The target is the transcriptional antiterminator Rof from Thiohalomonadaceae.

Target sequence: MSDDYRPIDCEVYSGYELAIMHRQRLRMHWRDIDGNCCIGTLRPLDLKTEASKEEFLFVEDLDGRHFRIRLDRIVSAEAVILQKDVR

Starting minibinder sequence: GPEALVRRILNAPKFVHVAVSREEADRIVALLKEELAKRGYDIVVRVRELYIDPNDPKRNEYSPHIFVFLKDKRTGEVLRVLAIIRVKRPGDQ

Folding the sequences together gives this model.
Amino acid sequence: MSDDYRPIDCEVYSGYELAIMHRQRLRMHWRDIDGNCCIGTLRPLDLKTEASKEEFLFVEDLDGRHFRIRLDRIVSAEAVILQKDVR
Amino acid sequence: GPEALVRRILNAPKFVHVAVSREEADRIVALLKEELAKRGYDIVVRVRELYIDPNDPKRNEYSPHIFVFLKDKRTGEVLRVLAIIRVKRPGDQ
């Protein structure tokens, strides 16, 4: 961790709450712990604040793997709309 | 007052973010639930302790934030955030 955590806006936080409730897949861009740009389709599972007061989004990737992303390292997140889900 | 804030929340094109006393927050939630029920909606309420000022986390000042989500009673779908109500503590801005 090279940077102190900076909390995100509560509006953005509410968007993750909504996505969790919907079990919505998100196309996400984030930076990993080494600062590398990461891109993937992730399903947000939960939001947690750790004892350090850092806030994390817990996610599942398409392979079913679980990991967490510190909220201030998330660059962008967009809802994924699949054609078959429109029916 | 709470009634005016409820009208503002119900009429806003986007969610409303306000800071009020605990008593006012409870009244706003109760009024929203009652009014939206008449219109065929429910609310979902989530309470989170979040930083008062996300740009200064080193001050370690937290307060309850009440997230109020609009839910379609018929489908059960949570539609959008309706309001974020920060509960003021003594001395809060």

All structures and binding effects described here are computed predictions, and confirming them would take experiments.

## Candidate 1: Phe15His/Pro57Leu

Both replacements fall in binder loops. Phe15 rests against the target's Glu11, while Pro57 has no lasting contact with the target.

Computed binding is essentially unchanged, so the starting design remains the incumbent. His15 still meets Glu11, Leu57 reaches the target's Arg6 and Pro7, and binder Tyr51 picks up target Tyr5. The added contacts bring no net benefit, although the two replacements could be offsetting each other.

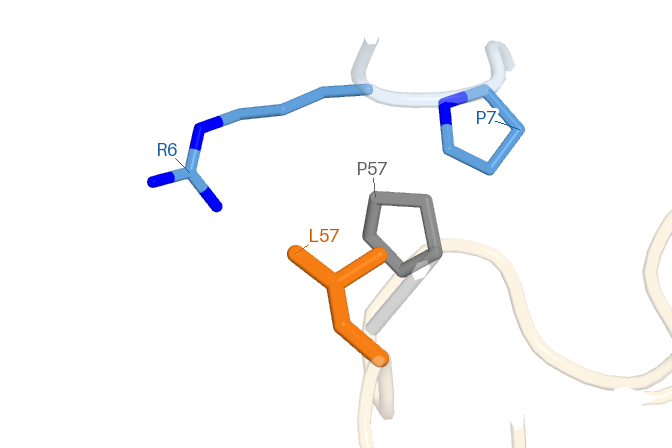
Pro57Leu beside target Arg6 and Pro7, with the old binder laid onto the new pose, the old side chain gray, the new one orange and target residues blue. The close-ups each come from a single predicted structure, whose polar contacts are dashed; the text goes by what most predictions agree on, which may be fewer bonds.

## Candidate 2: Tyr51Val/Val81Ser

The binder's loop residue Tyr51 lies against the target's Pro7. Val81, in the binder's fourth strand, only grazes target Ser14.

This candidate is superior by the score and becomes the incumbent. Val51 keeps the Pro7 contact, and Ser81 still only brushes Ser14. Elsewhere, binder His17 gains a hydrogen bond to target Glu11, and binder Ile84 packs against that same glutamate. The smaller side chains may let the binder settle differently, but neither can be credited alone.

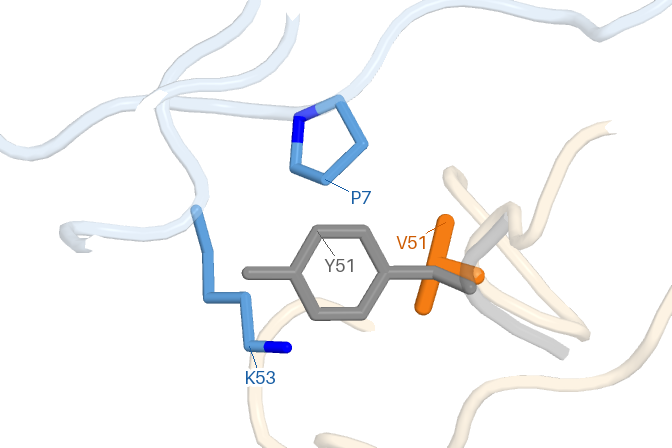
Tyr51Val with the target's Pro7 and Lys53.

## Candidate 3: Arg46Tyr/Pro54Lys

In the incumbent, Arg46 of the binder's second strand forms a salt bridge with target Glu17. Pro54, in a binder loop, sits against the target's Pro7, Ile8 and Asp9.

Computed binding drops sharply, and the pair is discarded. No reliable bound arrangement emerges. Tyrosine cannot supply arginine's positive charge, and lysine gives up proline's compact ring and backbone rigidity, so either could be responsible.

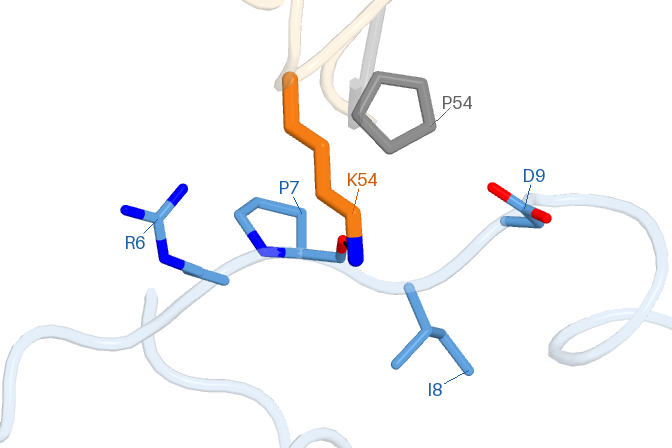
Pro54Lys near target Arg6, Pro7, Ile8 and Asp9.

## Candidate 4: His17Gln

His17, in the binder's first strand, touches the target's Cys10 and hydrogen-bonds to its Glu11.

Computed binding goes up, making this the incumbent. Gln17 itself only skims target Asp9, Cys10 and Glu11, but the interface shifts around it. Binder Arg48 gains a salt bridge to target Asp46, binder Asn55 bonds to the backbone of target Tyr5, and binder Val51 moves from target Pro7 to Lys53. The binder's His65 and Phe67 lose touch with Cys10. The benefit probably comes from this resettling, perhaps allowed by exchanging a ring for a flexible amide.

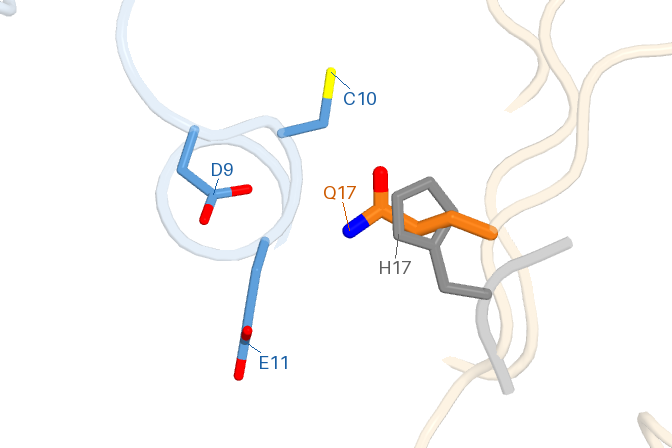
His17Gln next to the target's Asp9, Cys10 and Glu11.

## Candidate 5: Phe15Tyr

This replacement adds a hydroxyl to the binder loop ring that leans on target Glu11.

The result is inferior by the score, and Phe15 stays. Tyr15 keeps the packing and adds a hydrogen bond to Glu11, so the contacts do not explain the decline. An exposed glutamate already bonds well with water, which may leave little to gain from a new partner.

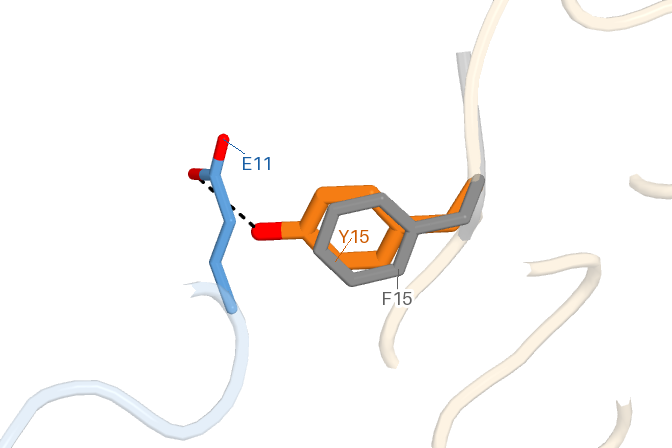
Phe15Tyr alongside target Glu11.

## Candidate 6: Phe69Leu

Phe69, in the binder's third strand, covers Glu17, Leu18 and Met21 on a target helix.

The candidate is far inferior by the score and is set aside. The prediction no longer places the binder with confidence. Leucine is also hydrophobic, so this patch seems to need more than a greasy side chain, probably the reach and broad face of an aromatic ring.

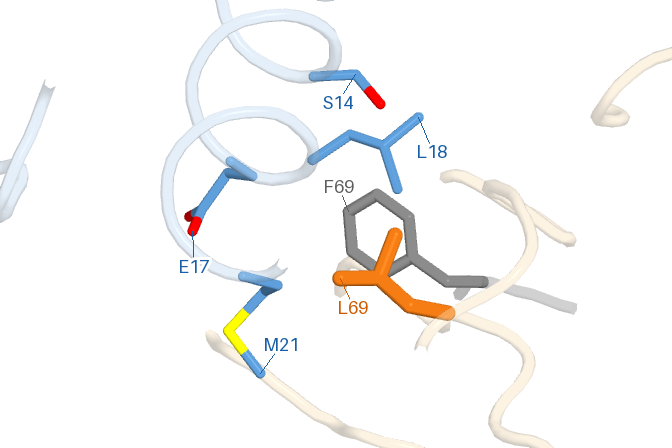
Phe69Leu with target Ser14, Glu17, Leu18 and Met21.

## Candidate 7: Arg48Leu/Ile52Phe

Arg48, in the binder's second strand, lies against target Tyr13, forms salt bridges with Glu17 and Asp46, and hydrogen-bonds to the backbone of Leu47. Ile52, in a binder loop, hardly reaches target Pro7.

Computed binding falls steeply, and the incumbent stands. The bound position becomes uncertain. Leucine can make none of arginine's polar interactions, which makes it the likelier cause, though the bulkier Phe52 may contribute.

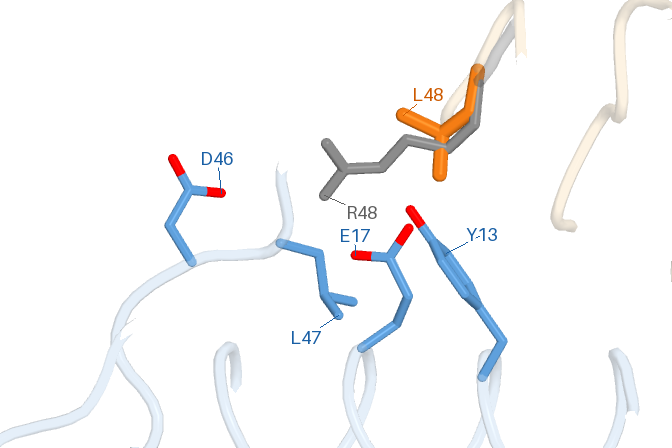
Arg48Leu, with the variant laid onto the earlier design's pose beside target Tyr13, Glu17, Asp46 and Leu47.

## Candidate 8: Lys73Ala/Ile84Met

Lys73 sits in a binder loop with no persistent target contact. Ile84, in the fourth strand, presses on the target's Cys10.

Computed binding rises substantially, and both replacements enter the incumbent. Ala73 stays clear of the target, and Met84 keeps the Cys10 contact. Binder Phe15 now also reaches Cys10, binder Gln17 hydrogen-bonds to target Asp9, and binder Arg46 packs against target Met21. Unbranched, flexible methionine may fit around the cysteine more easily than isoleucine, but an indirect effect of Ala73 cannot be excluded.

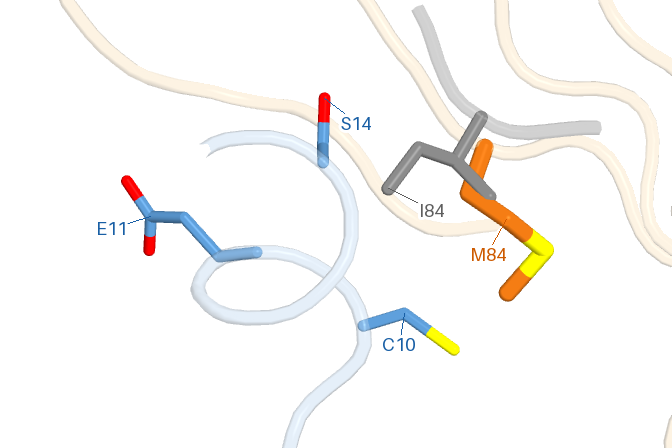
Ile84Met near the target's Cys10, Glu11 and Ser14.

## Candidate 9: Arg80Phe/Met84Phe

Both positions belong to the binder's fourth strand. Arg80 makes only glancing contact with target Leu18, and Met84 rests on target Cys10.

By the score this pair is far inferior, and it is dropped. No dependable model of the complex results. A rigid ring at position 84 may crowd the area around Cys10, although the loss of Arg80 could matter too.

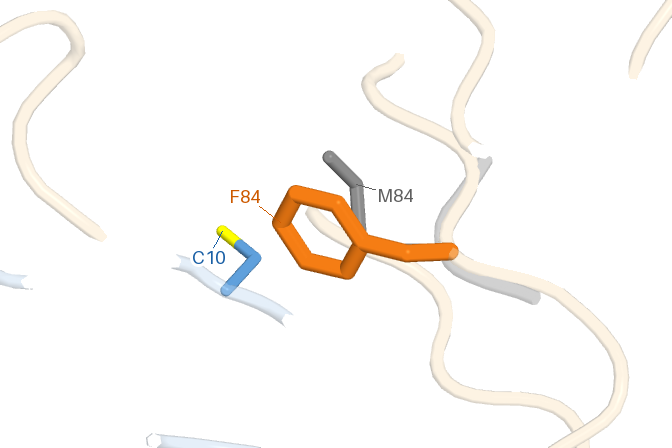
Met84Phe by target Cys10, with the variant laid onto the earlier design's pose.

## Candidate 10: Phe15Lys/Asp53Trp

The binder's Phe15 now spans the target's Cys10, Glu11 and Ser14. Asp53, in another binder loop, just brushes target Pro7.

Computed binding goes down by a wide margin, so neither replacement is kept. The binder has no convincing placement. Lysine could in principle pair with Glu11, but it lacks the ring's packing surface, and tryptophan puts bulk where a small charged residue sat. Their effects cannot be separated.

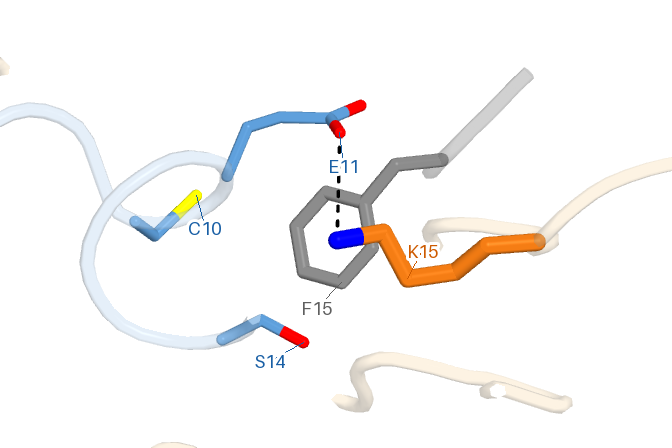
Phe15Lys with target Cys10, Glu11 and Ser14.

## Candidate 11: Arg80Trp

Here the binder's Arg80, at the fringe of the interface near target Leu18, is replaced on its own.

Computed binding goes down, and arginine is retained. Trp80 gets no more than a light touch on Leu18, while binder Phe67 loses its contact with target Glu17. The large ring apparently finds little to bury against and may disturb the neighboring packing. The phenylalanine at this position in candidate 9 may likewise have carried a cost.

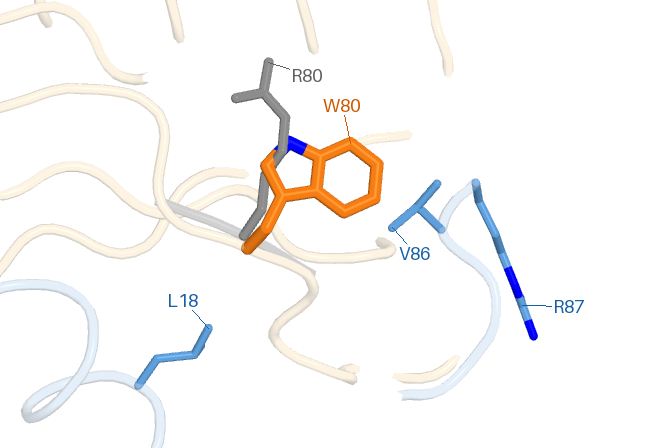
Arg80Trp with the target's Leu18, Val86 and Arg87.

## Candidate 12: Arg48Met

In the current incumbent, binder Arg48 packs against target Tyr13, pairs with Glu17 and bonds to the backbone of Leu47.

The candidate proves far inferior by the score and is rejected. As with leucine at this position, the prediction cannot settle on a bound arrangement. Methionine mimics arginine's long, flexible stem but lacks its charged, hydrogen-bonding tip. With no other replacement involved, that tip looks central to the modelled interface.

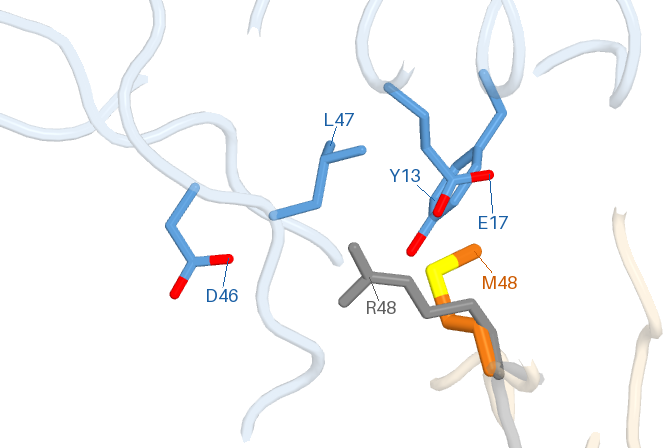
Arg48Met laid onto the earlier design's pose, with target Tyr13, Glu17, Asp46 and Leu47.

## Candidate 13: Phe67Thr

Phe67, in the binder's third strand, lies along the target helix across Cys10, Tyr13, Ser14 and Glu17.

A large fall in computed binding leaves the incumbent in place. Thr67 touches and hydrogen-bonds to Glu17 but no longer packs on the rest. Binder Gln17 also trades its bond to target Asp9 for contact with Cys10. The new hydrogen bond is probably poor compensation for the surface the ring covered.

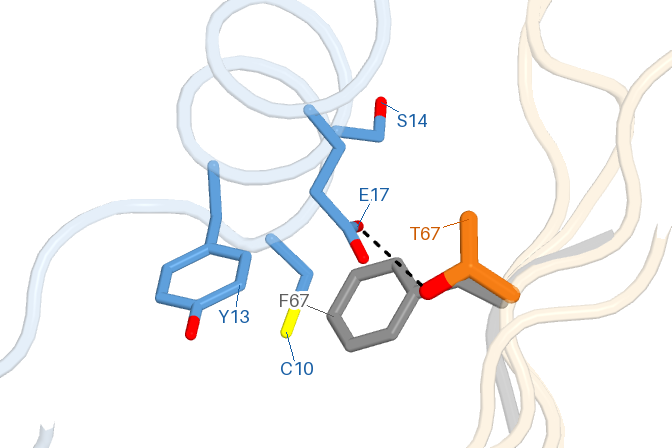
Phe67Thr facing target Cys10, Tyr13, Ser14 and Glu17.

## Candidate 14: Arg46Lys/Phe69Glu

Both binder residues meet the target's Met21, and Phe69 also covers its Glu17 and Leu18.

This candidate is far inferior by the score and goes no further. Its position on the target is unresolved. Lysine preserves the charge at position 46, whereas glutamate removes the ring and would put a negative charge beside Glu17 and a hydrophobic patch. Since even leucine is poorly tolerated at position 69, Glu69 is the stronger suspect.

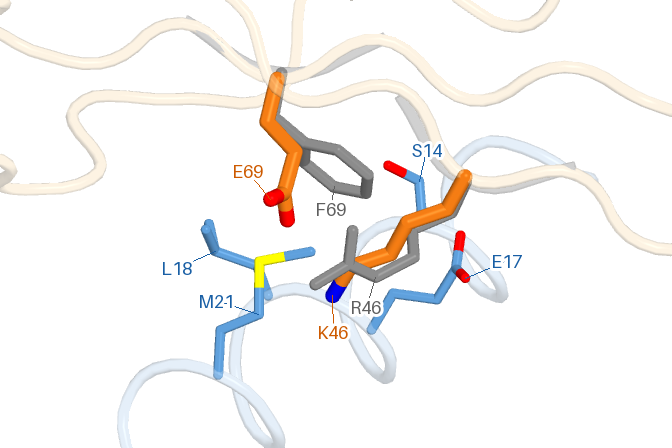
Phe69Glu and Arg46Lys laid onto the earlier design's pose, with target Ser14, Glu17, Leu18 and Met21.

## Candidate 15: Lys58Asn/Ser81Pro

Lys58, in a binder loop, has no regular partner on the target. The binder's Ser81 now hydrogen-bonds to target Ser14.

The score is about level, and the incumbent is kept. Asn58 remains out of contact, and Pro81 packs against Ser14 in place of bonding to it. Binder Pro54 gains contact with target Lys53, while binder Asn60 loses a hydrogen bond to that lysine. These exchanges may balance, and the serine's hydrogen bond appears dispensable.

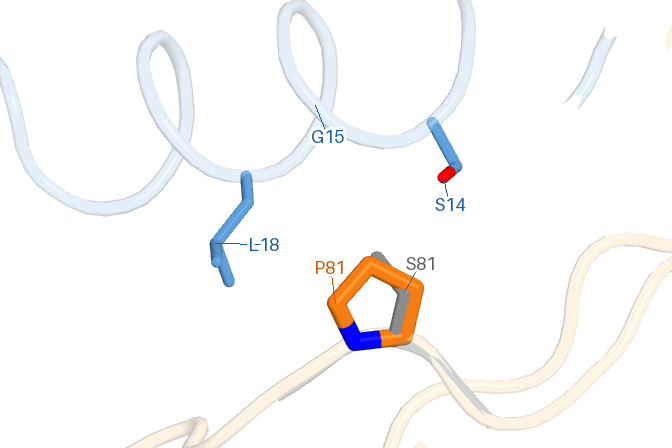
Ser81Pro beside the target's Ser14, Gly15 and Leu18.

## Candidate 16: Phe15His/Val51Ala

Among the binder's loop residues, Phe15 rests on target Cys10, Glu11 and Ser14, and Val51 on target Lys53.

Computed binding goes down markedly, and the pair is not adopted. His15 retains only Glu11, and Ala51 shifts to target Pro7. Binder Asn55 and Asn60 lose their backbone-involving hydrogen bonds with target Tyr5 and Lys53, and binder Phe67 loses target Glu17. Histidine was tolerated in candidate 1, when Phe15 packed only on Glu11. Either the ring now matters more or alanine is too small to position its loop, and both may be true.

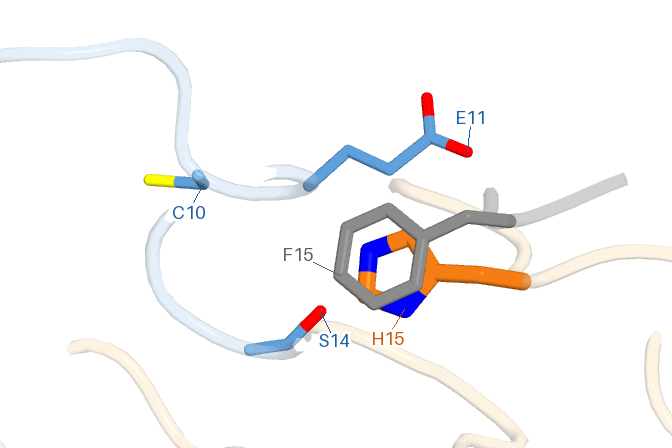
Phe15His near target Cys10, Glu11 and Ser14.

## What the predictions favor

The best design is candidate 8, which carries His17Gln/Tyr51Val/Lys73Ala/Val81Ser/Ile84Met. It is far superior to the starting design by the score, and its interface is predicted with confidence.

Final sequence: GPEALVRRILNAPKFVQVAVSREEADRIVALLKEELAKRGYDIVVRVRELVIDPNDPKRNEYSPHIFVFLKDARTGEVLRSLAMIRVKRPGDQ

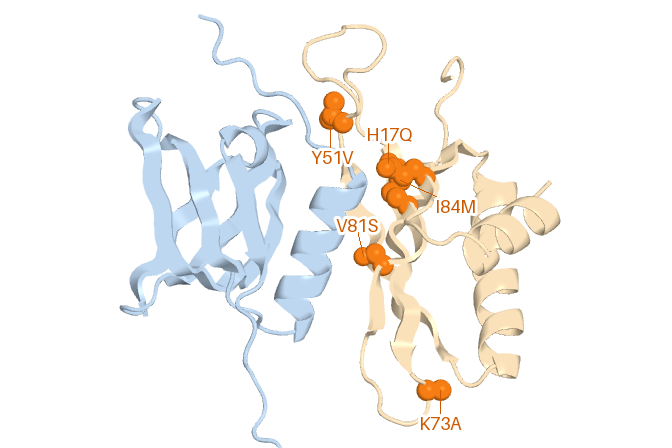
The whole final complex, with the target pale blue, the binder pale orange and the side chains that differ from the start as orange spheres.

The predictions favor broad packing along the target helix from Cys10 to His22. The binder's Phe67 and Phe69 carry this, and smaller side chains at either position are costly. Binder Arg48 matters as much, lying on target Tyr13 while its charged tip engages Glu17 and the Leu47 backbone. Binder Leu50 adds packing on Tyr13, Arg46 on Met21, and Val78 on Leu18 and Met21, with a backbone hydrogen bond to His22.

Near the target's Asp9 and Cys10, the favored binder combination is phenylalanine at position 15, glutamine at 17 and methionine at 84, though the methionine's benefit is never separated from that of Ala73. Binder loop residues complete the interface: Pro54 on target Pro7, Asn55 on Asp4 and Tyr5, and Val51, Asn60 and Tyr62 around Lys53.

The predictions argue against uncharged hydrophobic substitutes for binder Arg48, aromatic bulk at position 80, and giving up broad ring packing for a hydrogen bond. On this target, an added contact does not by itself improve computed binding, and the gains come with the aromatic and arginine anchors left intact.